# Shaping a minibinder for a clam globin

The target is the Globin-2 B chain of Anadara inaequivalvis: SKVAELANAVVSNADQKDLLRMSWGVLSVDMEGTGLMLMANLFKTSPSAKGKFARLGDVSAGKDNSKLRGHSITLMYALQNFVDALDDVERLKCVVEKFAVNHINRQISADEFGEIVGPLRQTLKARMGNYFDEDTVSAWASLVAVVQASL

The starting design is an 82-residue minibinder: MLSREEAESFNEFGRKALAGVRKVLADPEATPQERAALEGLERSLERFLASEPRDPARGEKVKRLKRRYAGLRELFGVSKLQ

Modelled complex:
């Protein structure tokens, strides 16, 4: 399947896995803050995504919107699960597919989910400083592609 | 192919960087986030040192590794990672 093919490509690419792990160490210093930053960046570039989150209340309130905080933290723990699965293709498929089911139920398409790559790039720039490079973004895009294939 | 002098210079960087990373990883006070980032760099340096020393592609890899080393040093503090 395409999901299996893409998951195997991630698991077998040692350089990308190192980039994912190194960057995740930086991003996860502040799980909630980074998650809120990622969501804020998404809302700046995707009116469609912002509209889909409107039922959580005022999403521009950031940390003061408890439902948005909850979603942001949940997203970061999902990313943690993906990173923790990078040496086990079957585990990676399992956690991605479970995550994808939740997004299918909210009618988020593969293309809509892919919109997160730009906001993730901006979040990586903000958190990583001199450590940031485009190879890291490509590594995260490869992981996002596995999720997209599950949707 | 890289010259002999270039290849040796890149190996010297790799060995010194790896030793520095390992010294910090041996510190029991390193946080889980610091450990994850430094272990990733450790593995990258190990693969670099295991690769063909005169491979021209090493020039770009060394630039990336130096940037990553300097960036982690800046982010996590300078006193432990030299």
């Amino acid at each position: 399947s395409k999901v299996a093919e893409l998951a195997n490509a991630v698991v077998s690419n040692a350089d990308q896995k190192d980039l994912l792990r190194m960057s995740w160490g930086v991003l996860s210093v502040d799980m909630e803050g980074t998650g809120l930053m990622l969501m804020a960046n998404l809302f700046k570039t995707s009116p469609s995504a912002k509209g889909k989150f409107a039922r959580l209340g005022d999403v521009s309130a950031g940390k003061d919107n408890s439902k948005l905080r909850g979603h942001s933290i949940t997203l970061m723990y999902a990313l943690q699960n993906f990173v923790d699965a990078l040496d086990d293709v079957e585990r990676l498929k399992c956690v991605v597919e479970k995550f994808a089911v939740n997004h299918i139920n909210r009618q988020i398409s593969a293309d809509e989910f892919g919109e997160i790559v730009g906001p993730l790039r901006q979040t990586l720039k903000a958190r990583m400083g001199n450590y940031f490079d485009e190879d890291t973004v490509s590594a995260w895009a490869s992981l996002v592609a596995v999720v997209q294939a599950s949707l | 192919m890289l010259s002999r002098e270039e290849a040796e210079s890149f190996n010297e960087f790799g060995r010194k960087a790896l030793a520095g990373v390992r010294k910090v990883l041996a510190d029991p006070e390193a946080t889980p986030q610091e450990r994850a980032a430094l272990e990733g760099l450790e593995r990258s340096l190990e693969r670099f040192l295991a690769s063909e020393p005169r491979d021209p592609a090493r020039g770009e890899k060394v630039k990336r590794l130096k940037r990553r080393y300097a960036g982690l040093r800046e982010l996590f503090g300078v006193s432990k990672l030299q």

The binder's second and third helices face a site where the target's hydrophobic Met22, Val26, Val29 and Tyr131 accompany two acidic pairs, Asp15 with Asp18 and Asp133 with Asp135. All structures are modelled, and all binding effects are predicted from them rather than measured. Each step edits the best binder so far, called the baseline.

## Around the target's valines and aspartates

The binder is altered by glutamine 33 to glutamate, arginine 67 to asparagine and leucine 75 to alanine. Its predicted grip is thereby loosened. No reliable binding pose emerges, so new contacts are unknown. Plausible costs are Arg67's salt bridge to target Asp133 and Leu75's packing against target Val26.

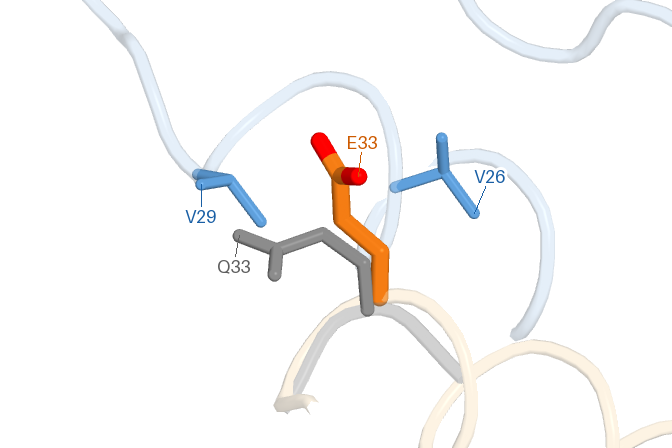
Glutamine 33 to glutamate near target Val26 and Val29, with the old side chain gray, the new orange and target residues blue. These views use one predicted model apiece and draw its polar contacts as dashes; the discussion ignores those that don't recur across predictions.

Consider arginine 43 to lysine with serine 44 to aspartate. Relative to the baseline, predicted affinity is lowered, and the pose is uncertain. Ser44 hydrogen-bonds to target Asp18, which an aspartate would probably repel.

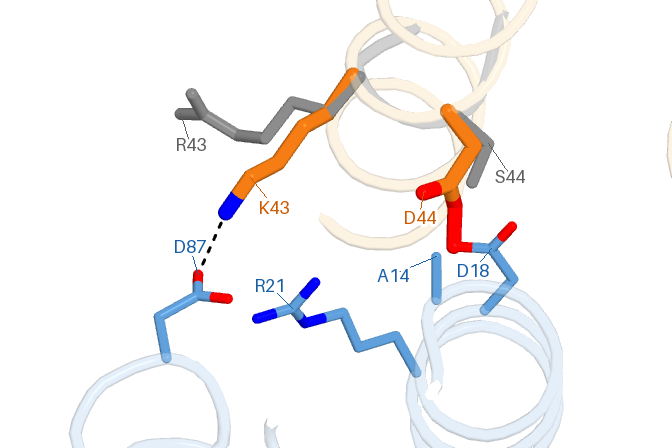
Serine 44 to aspartate and arginine 43 to lysine, near target Asp18 and Arg21.

Summary for arginine 67 to histidine with leucine 75 to glutamate: a slight predicted improvement, which becomes the baseline. His67 gives up the salt bridge to target Asp133. Position 75 leaves target Val26 to hydrogen-bond with target Asn130, backbone included, and rest against target Tyr131. These bonds may outweigh the loss, but the whole binder also shifts.

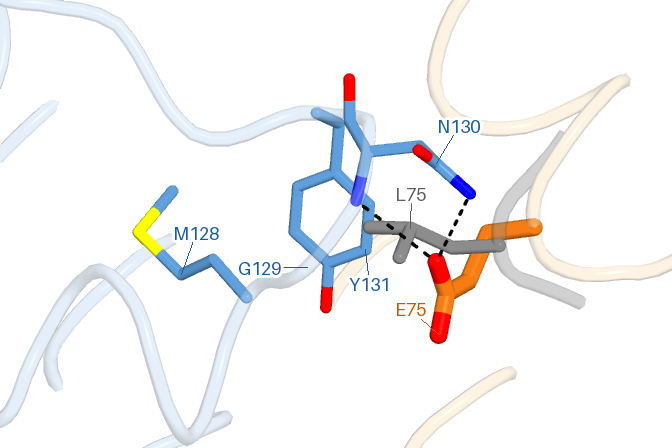
Leucine 75 to glutamate, near target Asn130 and Tyr131.

## The flank at target Asp15 and Asp18

The binder takes arginine 47 to alanine, lysine 61 to arginine and arginine 68 to valine. Its modelled hold weakens, and its placement is unclear. Arg47 forms salt bridges with target Asp15 and Asp18, while the other two residues only graze the target here, so losing Arg47 is the likeliest cause.

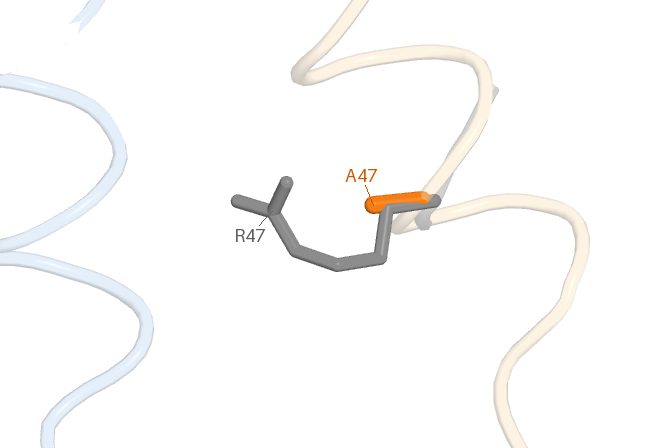
Arginine 47 to alanine, with no target residue close enough to draw.

Consider alanine 37 to leucine, arginine 47 to glutamate and phenylalanine 76 to valine. Predicted affinity falls far below the baseline, with no dependable pose. Glu47 would face the two target aspartates with a like charge, and the other edits may disturb the packing of Ala37 and Phe76 against target Tyr131.

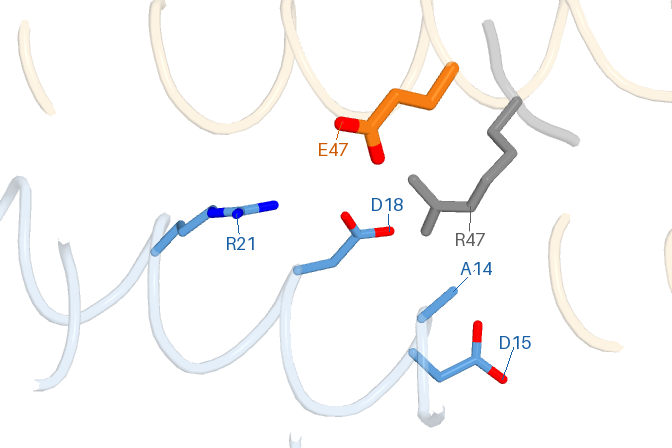
Arginine 47 to glutamate, near target Asp15 and Asp18.

Summary for glutamine 33 to valine, serine 44 to asparagine and arginine 64 to asparagine: a large predicted setback. In the baseline these positions respectively hydrogen-bond to the target's Arg127 backbone, hydrogen-bond to its Asp18 and pair with its Asp15. The variant cannot be placed reliably, perhaps because several polar links are disturbed together.

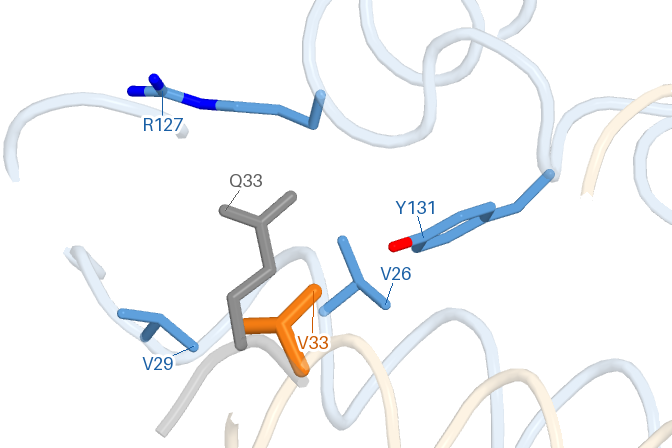
Glutamine 33 to valine, near target Val26 and Arg127.

The binder is altered by glycine 40 to methionine and lysine 61 to tyrosine. Its computed grip is greatly loosened, leaving the pose unresolved. Gly40 just brushes target Met22, and a long side chain may not fit there. Tyr61 also removes a positive charge near target Asp15.

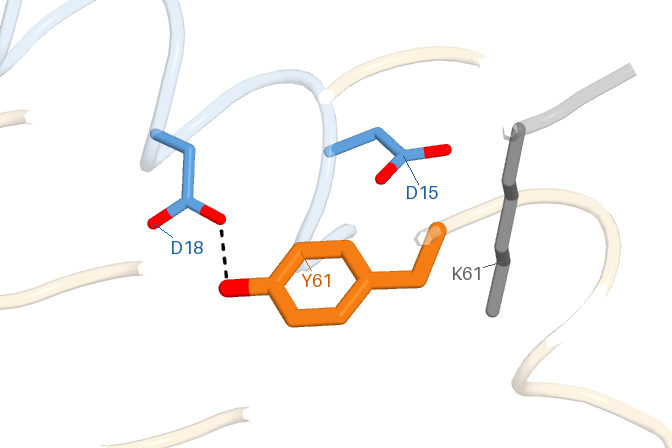
Lysine 61 to tyrosine, near target Asp15 and Asp18.

Consider arginine 47 to lysine with glutamate 74 to glutamine. Expected affinity is sharply lowered, and no trustworthy pose results. Lysine keeps the charge but may not span target Asp15 and Asp18 as arginine's broad guanidinium group does. Glu74 touches target Asn130, so its replacement could matter too.

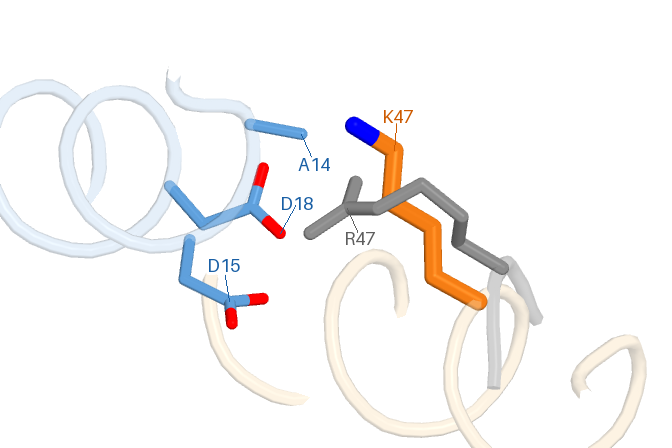
Arginine 47 to lysine, near target Ala14, Asp15 and Asp18.

## The target's Asn130 loop and Met22 helix

Summary for alanine 36 to threonine, histidine 67 to tyrosine and glutamate 75 to glutamine: a predicted setback, with the pose in doubt. Ala36 lies against target Gly25 and Val26, and branched threonine may suit that helical position poorly. Gln75 could also alter the hydrogen bonds to target Asn130.

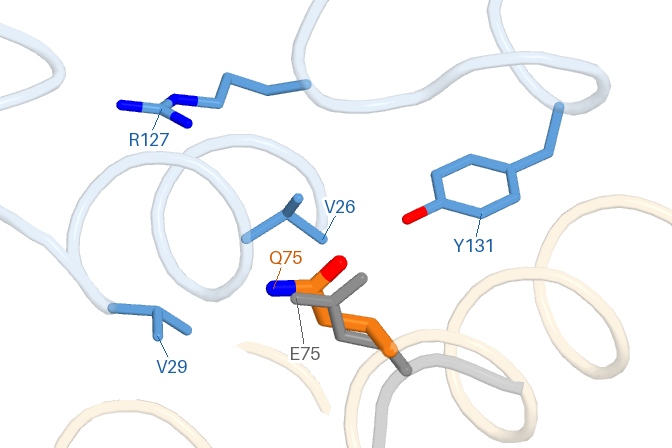
Glutamate 75 to glutamine, near target Val26, Arg127 and Tyr131.

The binder receives alanine 36 to leucine, valine 62 to isoleucine and glutamate 74 to aspartate. Its predicted grip tightens, and all three edits enter the baseline. As the binder shifts, position 36 moves from target Gly25 and Val26 to target Arg21 and Trp24, whose large side chains offer leucine nonpolar surface. Asp74 lets go of target Asn130 and Ile62 makes no lasting target contact, so Leu36 seems the likeliest contributor, though it is not tested alone.

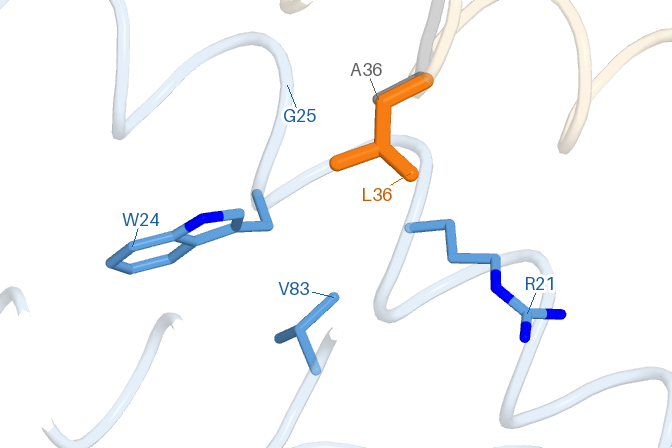
Alanine 36 to leucine, near target Arg21 and Trp24.

Consider glycine 40 to alanine, histidine 67 back to arginine and glutamate 75 to threonine. Predicted affinity is greatly raised, making this the baseline. Ala40 nestles against target Asp18, Arg21 and Met22, where glycine hardly made contact. Position 67 releases target Asn130 but stays against target Tyr131. Position 75, which had returned to target Val26, now hydrogen-bonds to that tyrosine. Alanine may fill a small gap and steady its helix, but the credit cannot be divided among the edits.

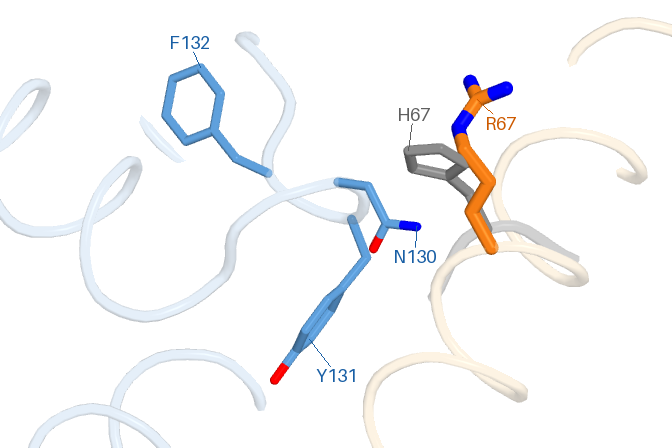
Histidine 67 to arginine, near target Asn130, Tyr131 and Phe132.

## Around target Met22 and Asp133

Summary for serine 44 to tyrosine with arginine 68 to tyrosine: a roughly neutral change in predicted binding, so the baseline stays. Tyr44 lies against target Asp15, Asp18 and Leu19. Tyr68 keeps contact with target Met22 and adds target Leu19 and Tyr131, but trades the salt bridge to target Asp133 for a hydrogen bond. The extra packing may merely offset the lost charge pairing.

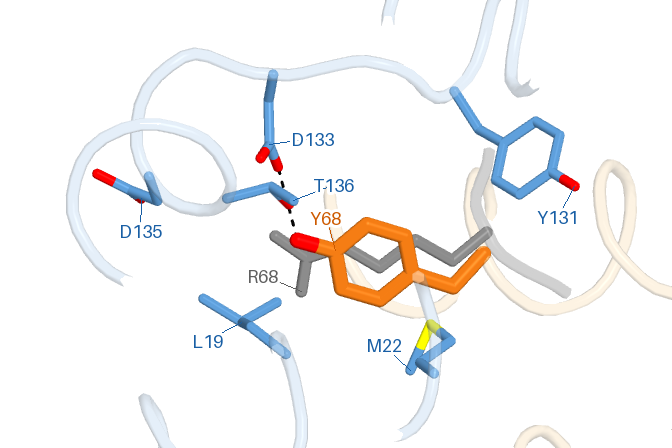
Arginine 68 to tyrosine, near target Leu19, Met22, Tyr131 and Asp133.

The binder is altered by alanine 40 to aspartate, arginine 68 to valine and threonine 75 to isoleucine. Its modelled grip is much loosened, with no settled pose. Asp40 would put a negative charge beside target Asp18, Val68 cannot pair with target Asp133, and Ile75 lacks the hydroxyl for bonding to target Tyr131.

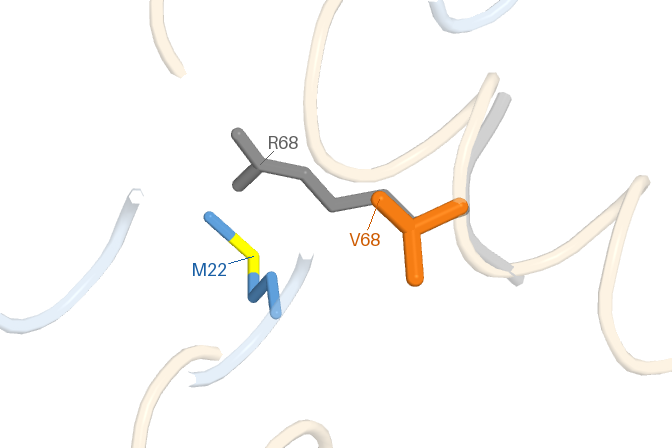
Arginine 68 to valine, near target Met22.

Consider glycine 20 to alanine, leucine 36 to tyrosine and alanine 40 to glycine. Predicted affinity is about unchanged, and the edits are not kept. Tyr36 retains target Trp24, reaches target Gln80 and Val83, and hydrogen-bonds to target Asp84. Gly40 loses alanine's close packing, while Ala20 has no stable target contact. Gains and losses may cancel.

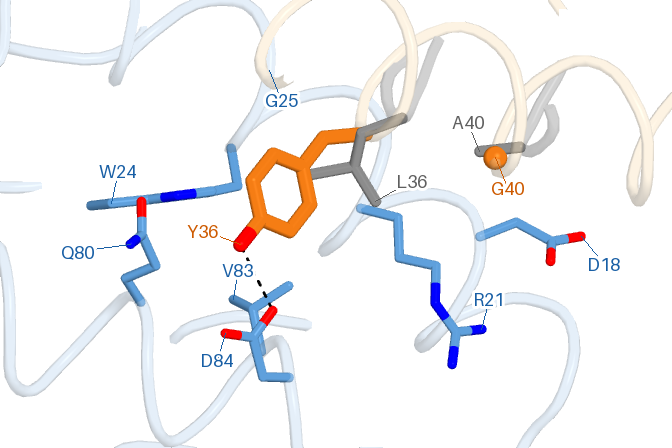
Leucine 36 to tyrosine and alanine 40 to glycine, near target Arg21, Trp24 and Asp84.

Summary for glutamine 33 to glutamate, alanine 40 to glutamate and arginine 68 to threonine: a large computed setback, without a credible pose. Glu40 may crowd and repel target Asp18, Thr68 cannot form the salt bridge to target Asp133, and Glu33 would bring charge against target Val29.

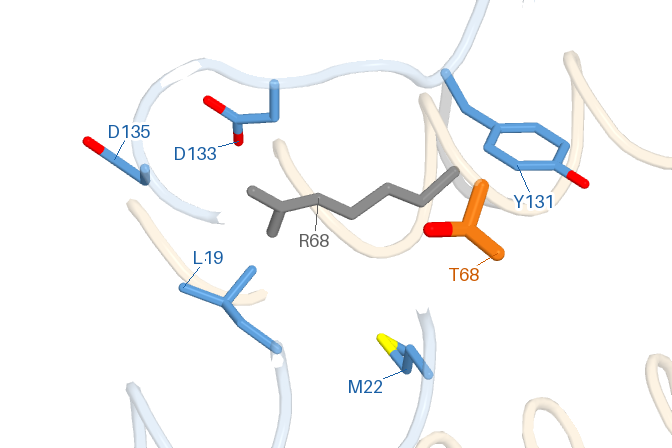
Arginine 68 to threonine, near target Met22, Tyr131 and Asp133.

The binder takes arginine 64 to histidine and leucine 72 to glutamine. Its predicted hold is far weaker, and its position uncertain. Mostly uncharged histidine probably forfeits the salt bridge to target Asp135, while polar glutamine seems a poor substitute for leucine against target Met22 and Tyr131.

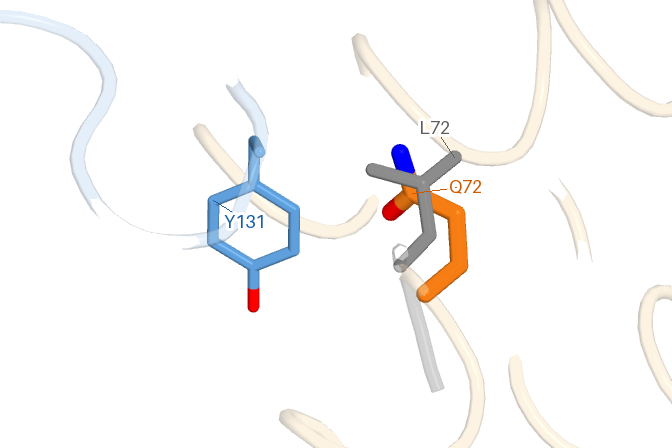
Leucine 72 to glutamine, near target Tyr131.

## The whole interface

The best design comes from step 11 and is predicted to bind far better than the start. It differs by Leu36, Ala40, Ile62, Asp74 and Thr75.

Its sequence is: MLSREEAESFNEFGRKALAGVRKVLADPEATPQERLALEALERSLERFLASEPRDPARGEKIKRLKRRYAGLRDTFGVSKLQ

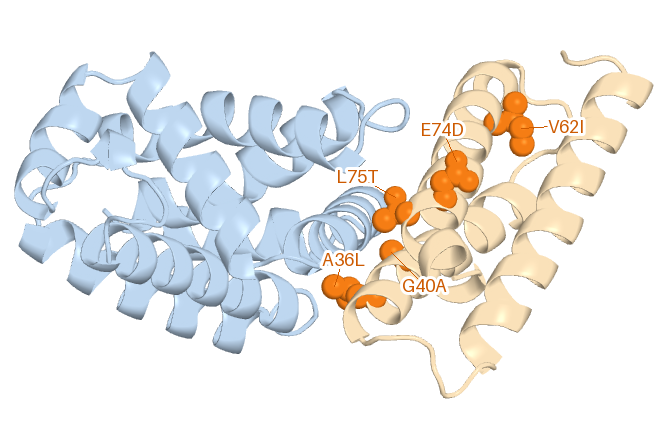
The final complex, with the target pale blue, the binder pale orange and side chains that differ from the start as orange spheres.

Because edits always come in groups, each position's preference is an inference. The predictions favor arginines facing the target's aspartates: binder Arg43 and Arg47 at the Asp15 and Asp18 flank, and binder Arg64 and Arg68 opposite target Asp135 and Asp133. Every variant replacing Arg47 fares worse, even with lysine, whereas tyrosine is tolerated at 68 alongside Tyr44.

Elsewhere on the binder, they favor a large, mostly nonpolar side chain at 36, small ones at 37 and 40, neutral Gln33, and hydrophobic Leu72 and Phe76 over the target's nonpolar patch, with Thr75 hydrogen-bonding to target Tyr131. They disfavor acidic residues at binder positions 33, 40, 44 and 47, bulk at 40, short branched side chains at 68 and a polar residue at 72.